# Tuning a nanobody against ribonuclease VapC

An arginine sits on a loop of ribonuclease VapC from Hyphomicrobiales, offering a binder both a positive charge and a long side chain to lie against. Nearby helices add a mix of polar and greasy surfaces. The binder here is a 113-residue nanobody, and all structures and binding outcomes are computed predictions, not assay measurements.

Target sequence: MAYLLDVSVVIALIDRTHIGHDAANLWFADARPRGWATCPIVENGVVRIMSQSSYPNAQASPAVVAAALQQLCRLPAHEFWPDGLSLTSSTLFDLQALSSAHHVTDMYLLGLAAAHDGKLATFDRRLRTEAVQNGPQHIEIIA

Starting nanobody: QVQLQESGGGLVQPGGSLRLSCAASGTTFSTNDVGWYRQAPGKERELVASINIYDITLYAESVEGRFTISRDNVKNTLYLQMNSLKPEDTAMYYCRDFTTNSWGQGTQVTVSS

Predicted starting complex, target first:
């Protein structure tokens, strides 16, 4: 069973000054041998967010962030999960359960994890799972 | 008792190079998150470069392409290679072990023509 890391978890692993770093690092040391993944949405999100001038922690250029992400993805047991899931045609999603615009990406990532028989690793204790088939079984909350 | 000792600072002309070293005792750099900070007169201390336990490196945009952080696990020493130095790099440079929350005393780098 592998873990798809959401954007905030990956950022916390890369940026030592991020408030979530210690929690992410402790969790990752135990979880990583079971398998871990990134996907296009997560990788793009990490580079874009950390390179914004408004990013409050260890802000860096897109090239520096991309290099750091590449270094992380070279660690053992990493998989890249391409965009092989359609929000509009997959039976994993209940589109009528989408409650707000800002939950759409989280719901998609949860669905992608479910499609791989894995779990989405996130700091977000309030992540909505009702729009994904068996959603509660595919979430890993990092404390 | 953790002790961090920086060395390698000095006076250098613009465009020059320096290599800073931070020797550690009472801690093991190879298993810790470590980095370099700097503080110019009248300014807040800022993170310059970091390297974590997975050897993932980050650099401040102001030093990208010019500075390189590395460590020698045998010597338990952290390095900062500084090339193409500019007057705005003038600062006291500090080694930090994030894992133990320990700081060195600092080494002065002055870039002046």

Residues are numbered sequentially along each chain, not by an antibody scheme. In the starting model, the binder's Asp33 in CDR1 and Phe98 in CDR3 meet that arginine, Arg16. CDR2 lies against the target's helices, and the binder's framework residues Glu61 and Glu64 reach target Ser61. Each trial mutates the parent sequence, meaning the best design so far, and is compared with it.

1. What would you expect from the I56M mutation in the binder? Result: expect much weaker binding. In CDR2, Ile56 nestles against target Ala68, Gln71 and Leu72, whereas the methionine variant has no reliably predicted pose. Both side chains are hydrophobic, so this helical patch may need isoleucine's compact, branched shape.

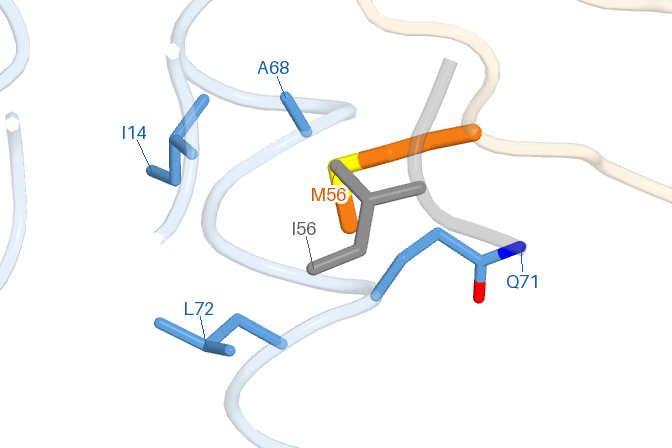
I56M beside target Ile14, Ala68, Gln71 and Leu72, with the old side chain gray, the new one orange and target residues blue. Dashes in these pictures mark polar contacts in a single prediction; the discussion ignores those that don't recur across predictions.

2. Is the T31E variant predicted to bind more strongly? Result: no, it appears comparable, and the parent sequence stays. Neither threonine nor glutamate at this CDR1 position keeps a lasting contact with the target, which probably explains why the added charge matters so little.

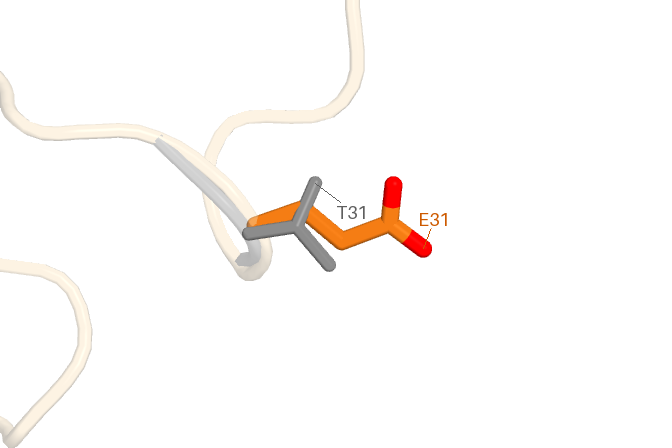
T31E, with no target residue close enough to draw.

3. Does Y54I make this a better binder in the model? Result: no, a far worse one. Tyr54 in CDR2 hydrogen-bonds to target Asn25 and rests against Phe28 and Leu75. With isoleucine, the nanobody cannot be placed with confidence. The shorter side chain has neither ring nor hydroxyl and plausibly cannot span this partly aromatic patch.

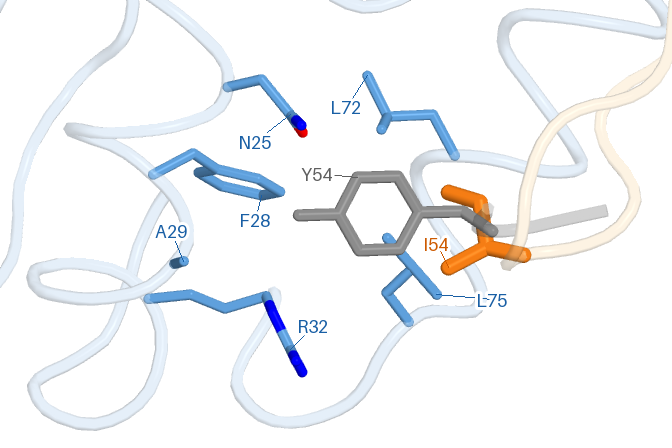
Y54I laid onto the parent's pose, near target Asn25, Phe28 and Leu75.

4. If you were weighing an order of F98W, would you expect better or worse binding than the parent sequence? Result: better; predicted binding improves, and F98W is carried forward. Phe98 in CDR3 lies against target Arg16 and makes a backbone hydrogen bond to it. Trp98 keeps the packing without that bond. Aromatic rings pair well with arginine's flat, charged tip, and the larger indole may be the better partner.

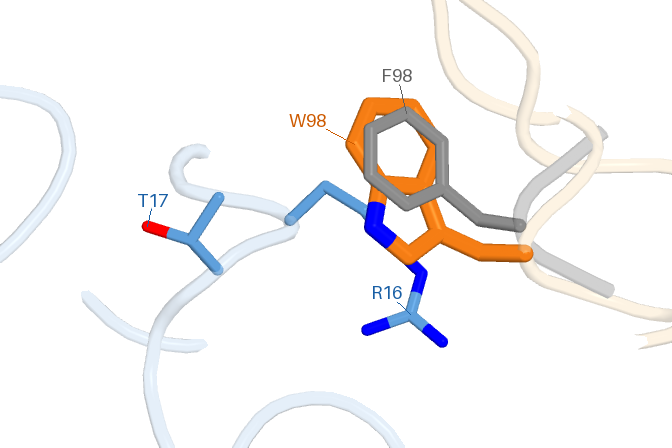
F98W beside target Arg16 and Thr17.

5. Does the Y54F variant bind more tightly than the parent sequence in the model? Result: no; predicted binding is much weaker. In this parent, the binder's Tyr54 touches target Phe28 and Leu75 but no longer shows the hydrogen bond to Asn25. Phe54 keeps both contacts and also leans on Asn25. The hydroxyl seems to matter, though the contacts do not explain why.

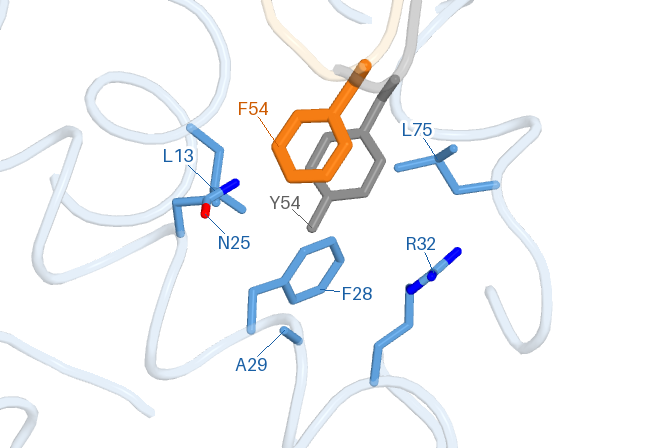
Y54F among target residues including Asn25, Phe28 and Leu75.

6. Is predicted binding diminished or enhanced in the I56S variant? Result: greatly diminished. The binder's Ile56 covers target Ala68, Gln71 and Leu72, and with serine no convincing complex emerges. A small, polar side chain probably leaves this largely nonpolar surface poorly covered.

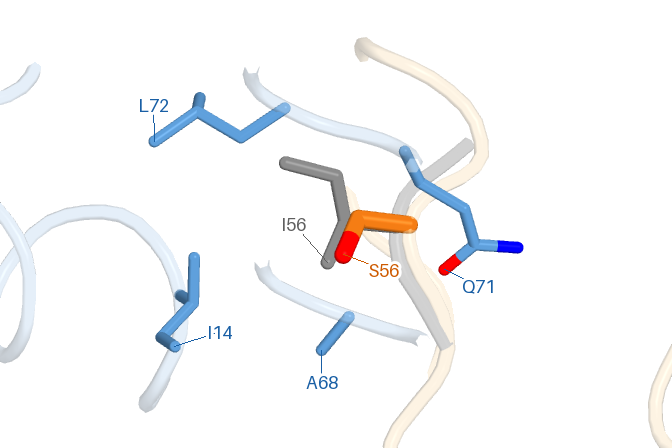
I56S laid onto the parent's pose, near target Ile14, Ala68, Gln71 and Leu72.

7. What would you expect if L58M were applied to the binder? Result: expect roughly unchanged binding, so leucine stays. Leu58 in CDR2 contacts target Ile14, Asp15 and Met50. Methionine keeps Ile14 and trades the other two for Val64 and Ala68. One set of packing contacts appears to be about as useful as the other.

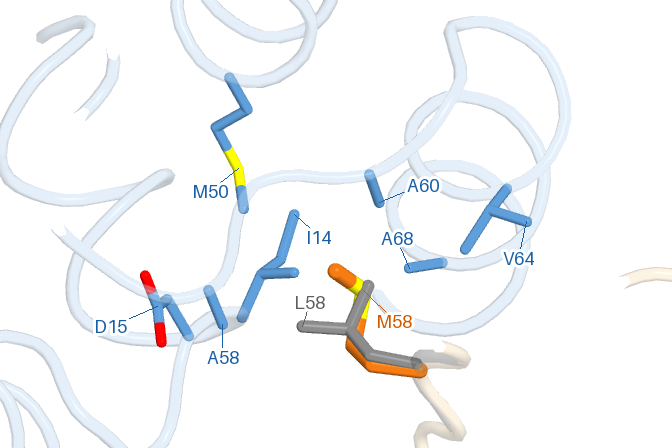
L58M with target Ile14, Asp15, Met50, Val64 and Ala68 nearby.

8. Is the V34L variant predicted to bind the target more strongly? Result: yes, it appears to, and V34L joins the parent sequence. Neither side chain at this CDR1 position touches the target consistently, so contacts do not account for the gain. Leucine might adjust packing within the nanobody next to its Asp33, but that is conjecture.

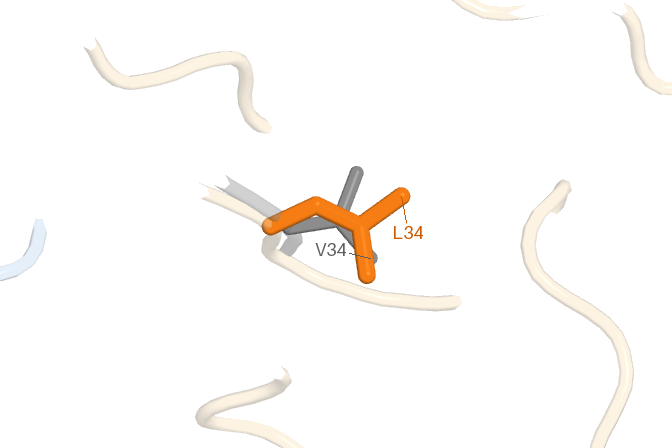
V34L, with no target residue near enough to show.

9. Does D33Q make for a better predicted binder? Result: no, a much worse one. Asp33 in CDR1 sits against target Arg16, forms a salt bridge with it and hydrogen-bonds to target His21. The glutamine variant yields no dependable pose. Glutamine can still make hydrogen bonds, but it is longer and neutral, suggesting that aspartate's charge, short reach or both are important.

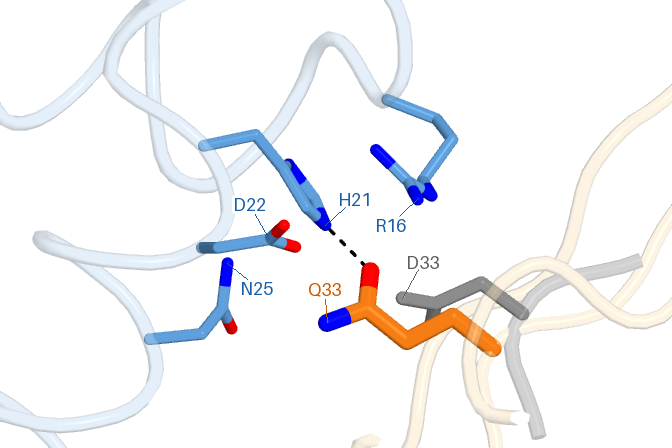
D33Q facing target Arg16, His21, Asp22 and Asn25.

10. Suppose W98F is up for ordering: is it predicted to bind better or worse than the parent sequence? Result: worse; modelled binding drops. The binder's Trp98 contacts only target Arg16, while the restored phenylalanine touches both Arg16 and Thr17. This agrees with trial 4 and suggests that the fit against the arginine counts for more than reaching another neighbor.

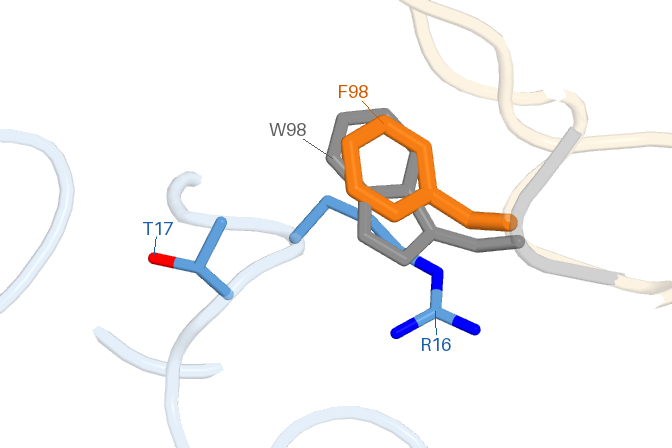
W98F next to target Arg16 and Thr17.

11. Is the W98D variant computed to bind more tightly than the parent sequence? Result: no; predicted binding is far weaker. An aspartate in CDR3 could in principle pair with target Arg16, yet replacing the tryptophan that lies there leaves the binding pose uncertain. This position seems to need a broad ring more than an opposite charge.

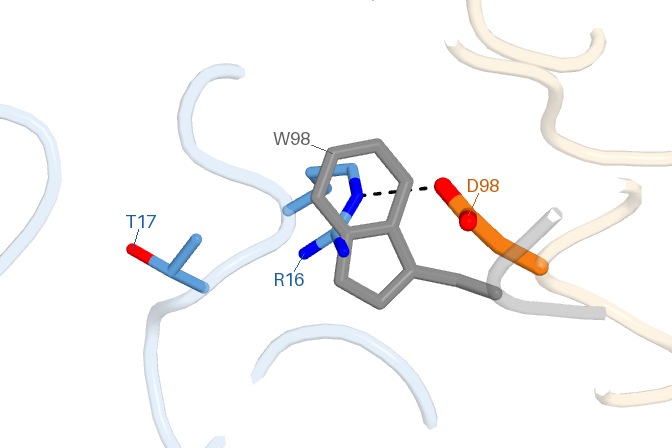
W98D alongside target Arg16 and Thr17.

12. Is predicted binding diminished or enhanced by Y54I, now that the parent carries V34L/F98W? Result: sharply diminished, as before. The binder's Tyr54 rests on target Phe28 and Leu75, and the isoleucine variant again fails to settle into a trustworthy pose. The gains elsewhere apparently cannot cover for the tyrosine.

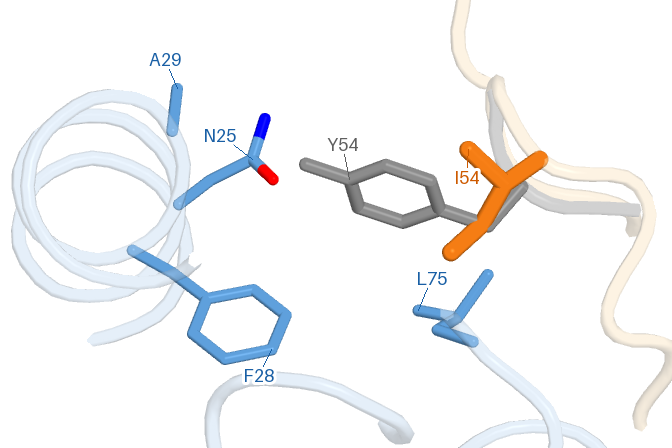
Y54I laid onto the parent's pose, near target Asn25, Phe28, Ala29 and Leu75.

13. What would you expect from I56L? Result: expect far weaker binding. The binder's Ile56 now reaches target Ile14, Ala68, Gln71 and Leu72, while leucine retains only the last two. Nearby, binder Leu58 loses target Asp15 and Ala68 and picks up Val64. Leucine and isoleucine differ only in where they branch, so this points to a strict requirement for shape.

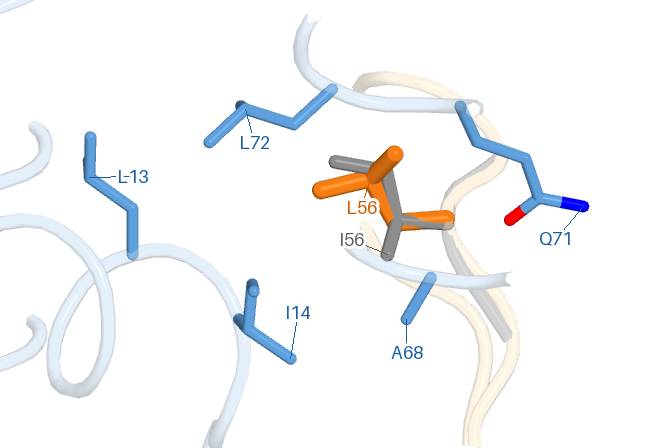
I56L among target Leu13, Ile14, Ala68, Gln71 and Leu72.

14. Is the N52T variant predicted to bind more strongly? Result: yes, it appears stronger, and N52T is kept. Asn52 in CDR2 hydrogen-bonds to the backbone of target Leu13. Threonine gives up that bond and sits against target His21, which also partners the binder's Asp33. A compact fit against the histidine ring may be worth more than the lost bond.

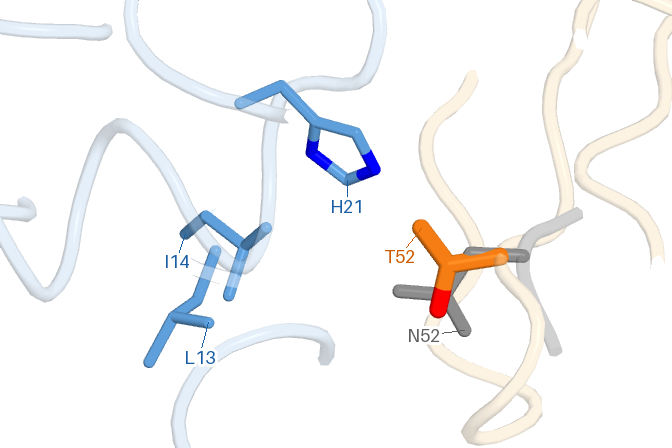
N52T near target Leu13, Ile14 and His21.

15. Does Y54P make this a better binder by prediction? Result: no, a far worse one. Proline keeps the tyrosine's contact with target Leu75 but loses Phe28. Elsewhere, binder Thr52 gains target Arg16 and binder Leu58 loses target Asp15. Removing the aromatic side chain is a likely cost, and proline may also strain the CDR2 backbone.

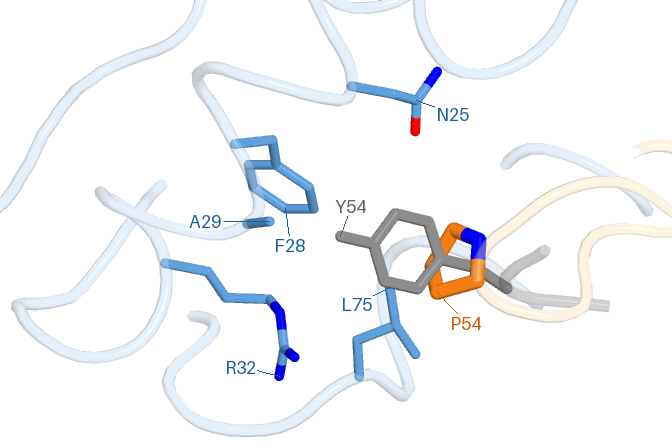
Y54P with target Asn25, Phe28, Ala29, Arg32 and Leu75.

16. Before ordering Y59F, should you expect better or worse binding than the parent sequence? Result: neither; predicted binding is about the same, and tyrosine stays. Either ring at this CDR2 position only grazes target Ala60 and Val64. Unlike the hydroxyl of the binder's Tyr54, this one appears dispensable.

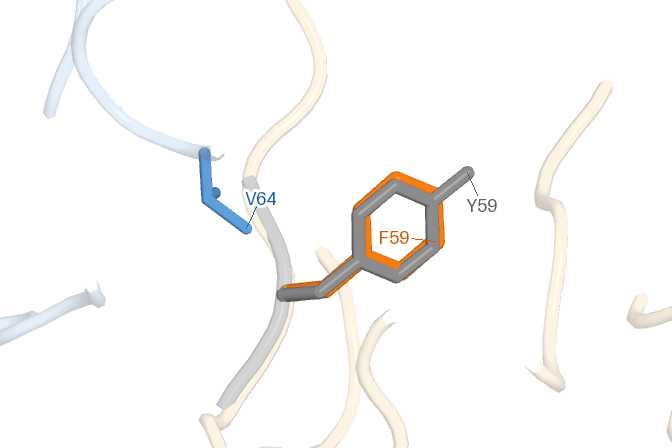
Y59F beside target Val64.

17. In the model, does T52V bind more tightly than the parent sequence? Result: no; predicted binding is weaker. Valine keeps threonine's contact with target His21 and adds Arg16. However, binder Ile56 loses target Gln71, and binder Leu58 trades target Asp15 for Ala60 and Val64. Valine is close to threonine in size, so swapping the hydroxyl for a methyl may suit these polar surroundings less well and shift CDR2.

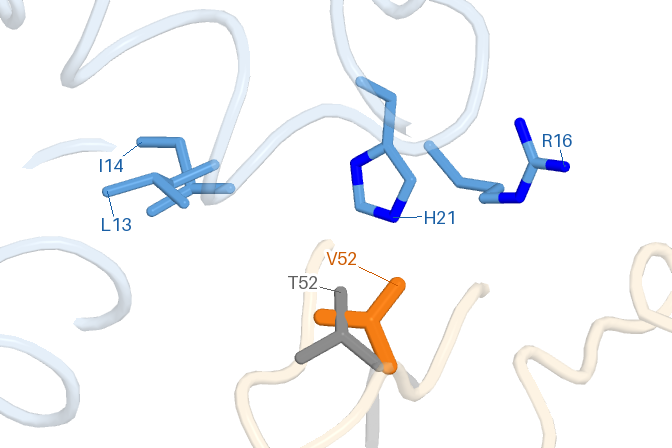
T52V near target Leu13, Ile14, Arg16 and His21.

18. Is predicted binding diminished or enhanced in the D33K variant? Result: heavily diminished. The binder's Asp33 pairs with target Arg16 and His21, although it lies close to the like-charged Asp22. Lysine forms a salt bridge with target Asp22, but loses both original bonds and puts a positive charge against Arg16. Binder Leu58 also loses target Asp15. Together with D33Q, this suggests that the arginine is the charge to complement.

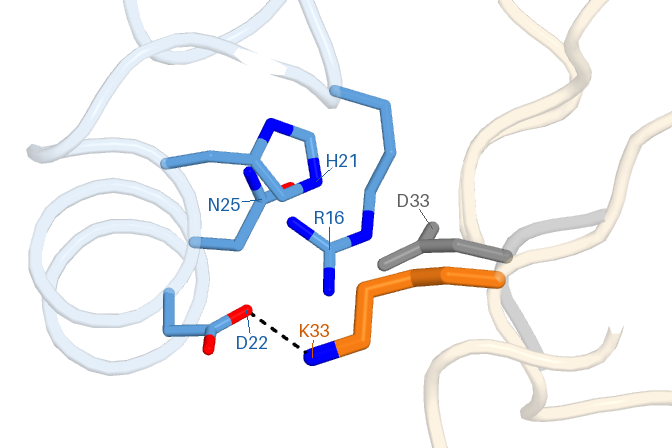
D33K facing target Arg16, His21, Asp22 and Asn25.

The best design overall is V34L/N52T/F98W. It is predicted to bind far better than the starting nanobody, and its interface is modelled with confidence.

Final sequence: QVQLQESGGGLVQPGGSLRLSCAASGTTFSTNDLGWYRQAPGKERELVASITIYDITLYAESVEGRFTISRDNVKNTLYLQMNSLKPEDTAMYYCRDWTTNSWGQGTQVTVSS

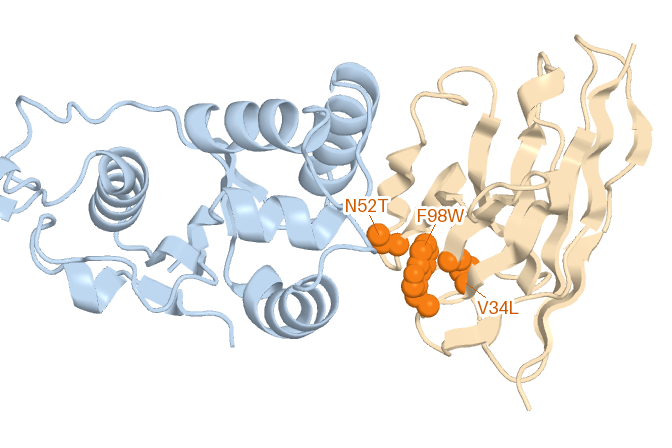
The whole final complex, with the target pale blue, the binder pale orange and the V34L/N52T/F98W side chains as orange spheres.

So what does this target want? Around its Arg16 and His21, the predictions favor three binder residues: aspartate at 33 for a salt bridge and a hydrogen bond, tryptophan at 98 for a broad aromatic face, and small, polar threonine at 52. On the neighboring helical surfaces they favor tyrosine at 54, hydroxyl included, against target Phe28 and Leu75, and isoleucine at 56 against target Ile14, Ala68, Gln71 and Leu72. Leucine is preferred to valine at binder position 34 despite making no lasting contact.

The final model also has hydrogen bonds from binder Thr57 to target Gln71 and from binder Glu64 to target Ser61, though no trial tests them. Binder positions 31, 58 and 59 each tolerate the one mutation tried. The predictions argue against removing or reversing the charge at 33, shrinking the ring at 98 or making 52 purely hydrophobic. They are especially strict at 54 and 56, where even Y54F and I56L carry a large predicted cost.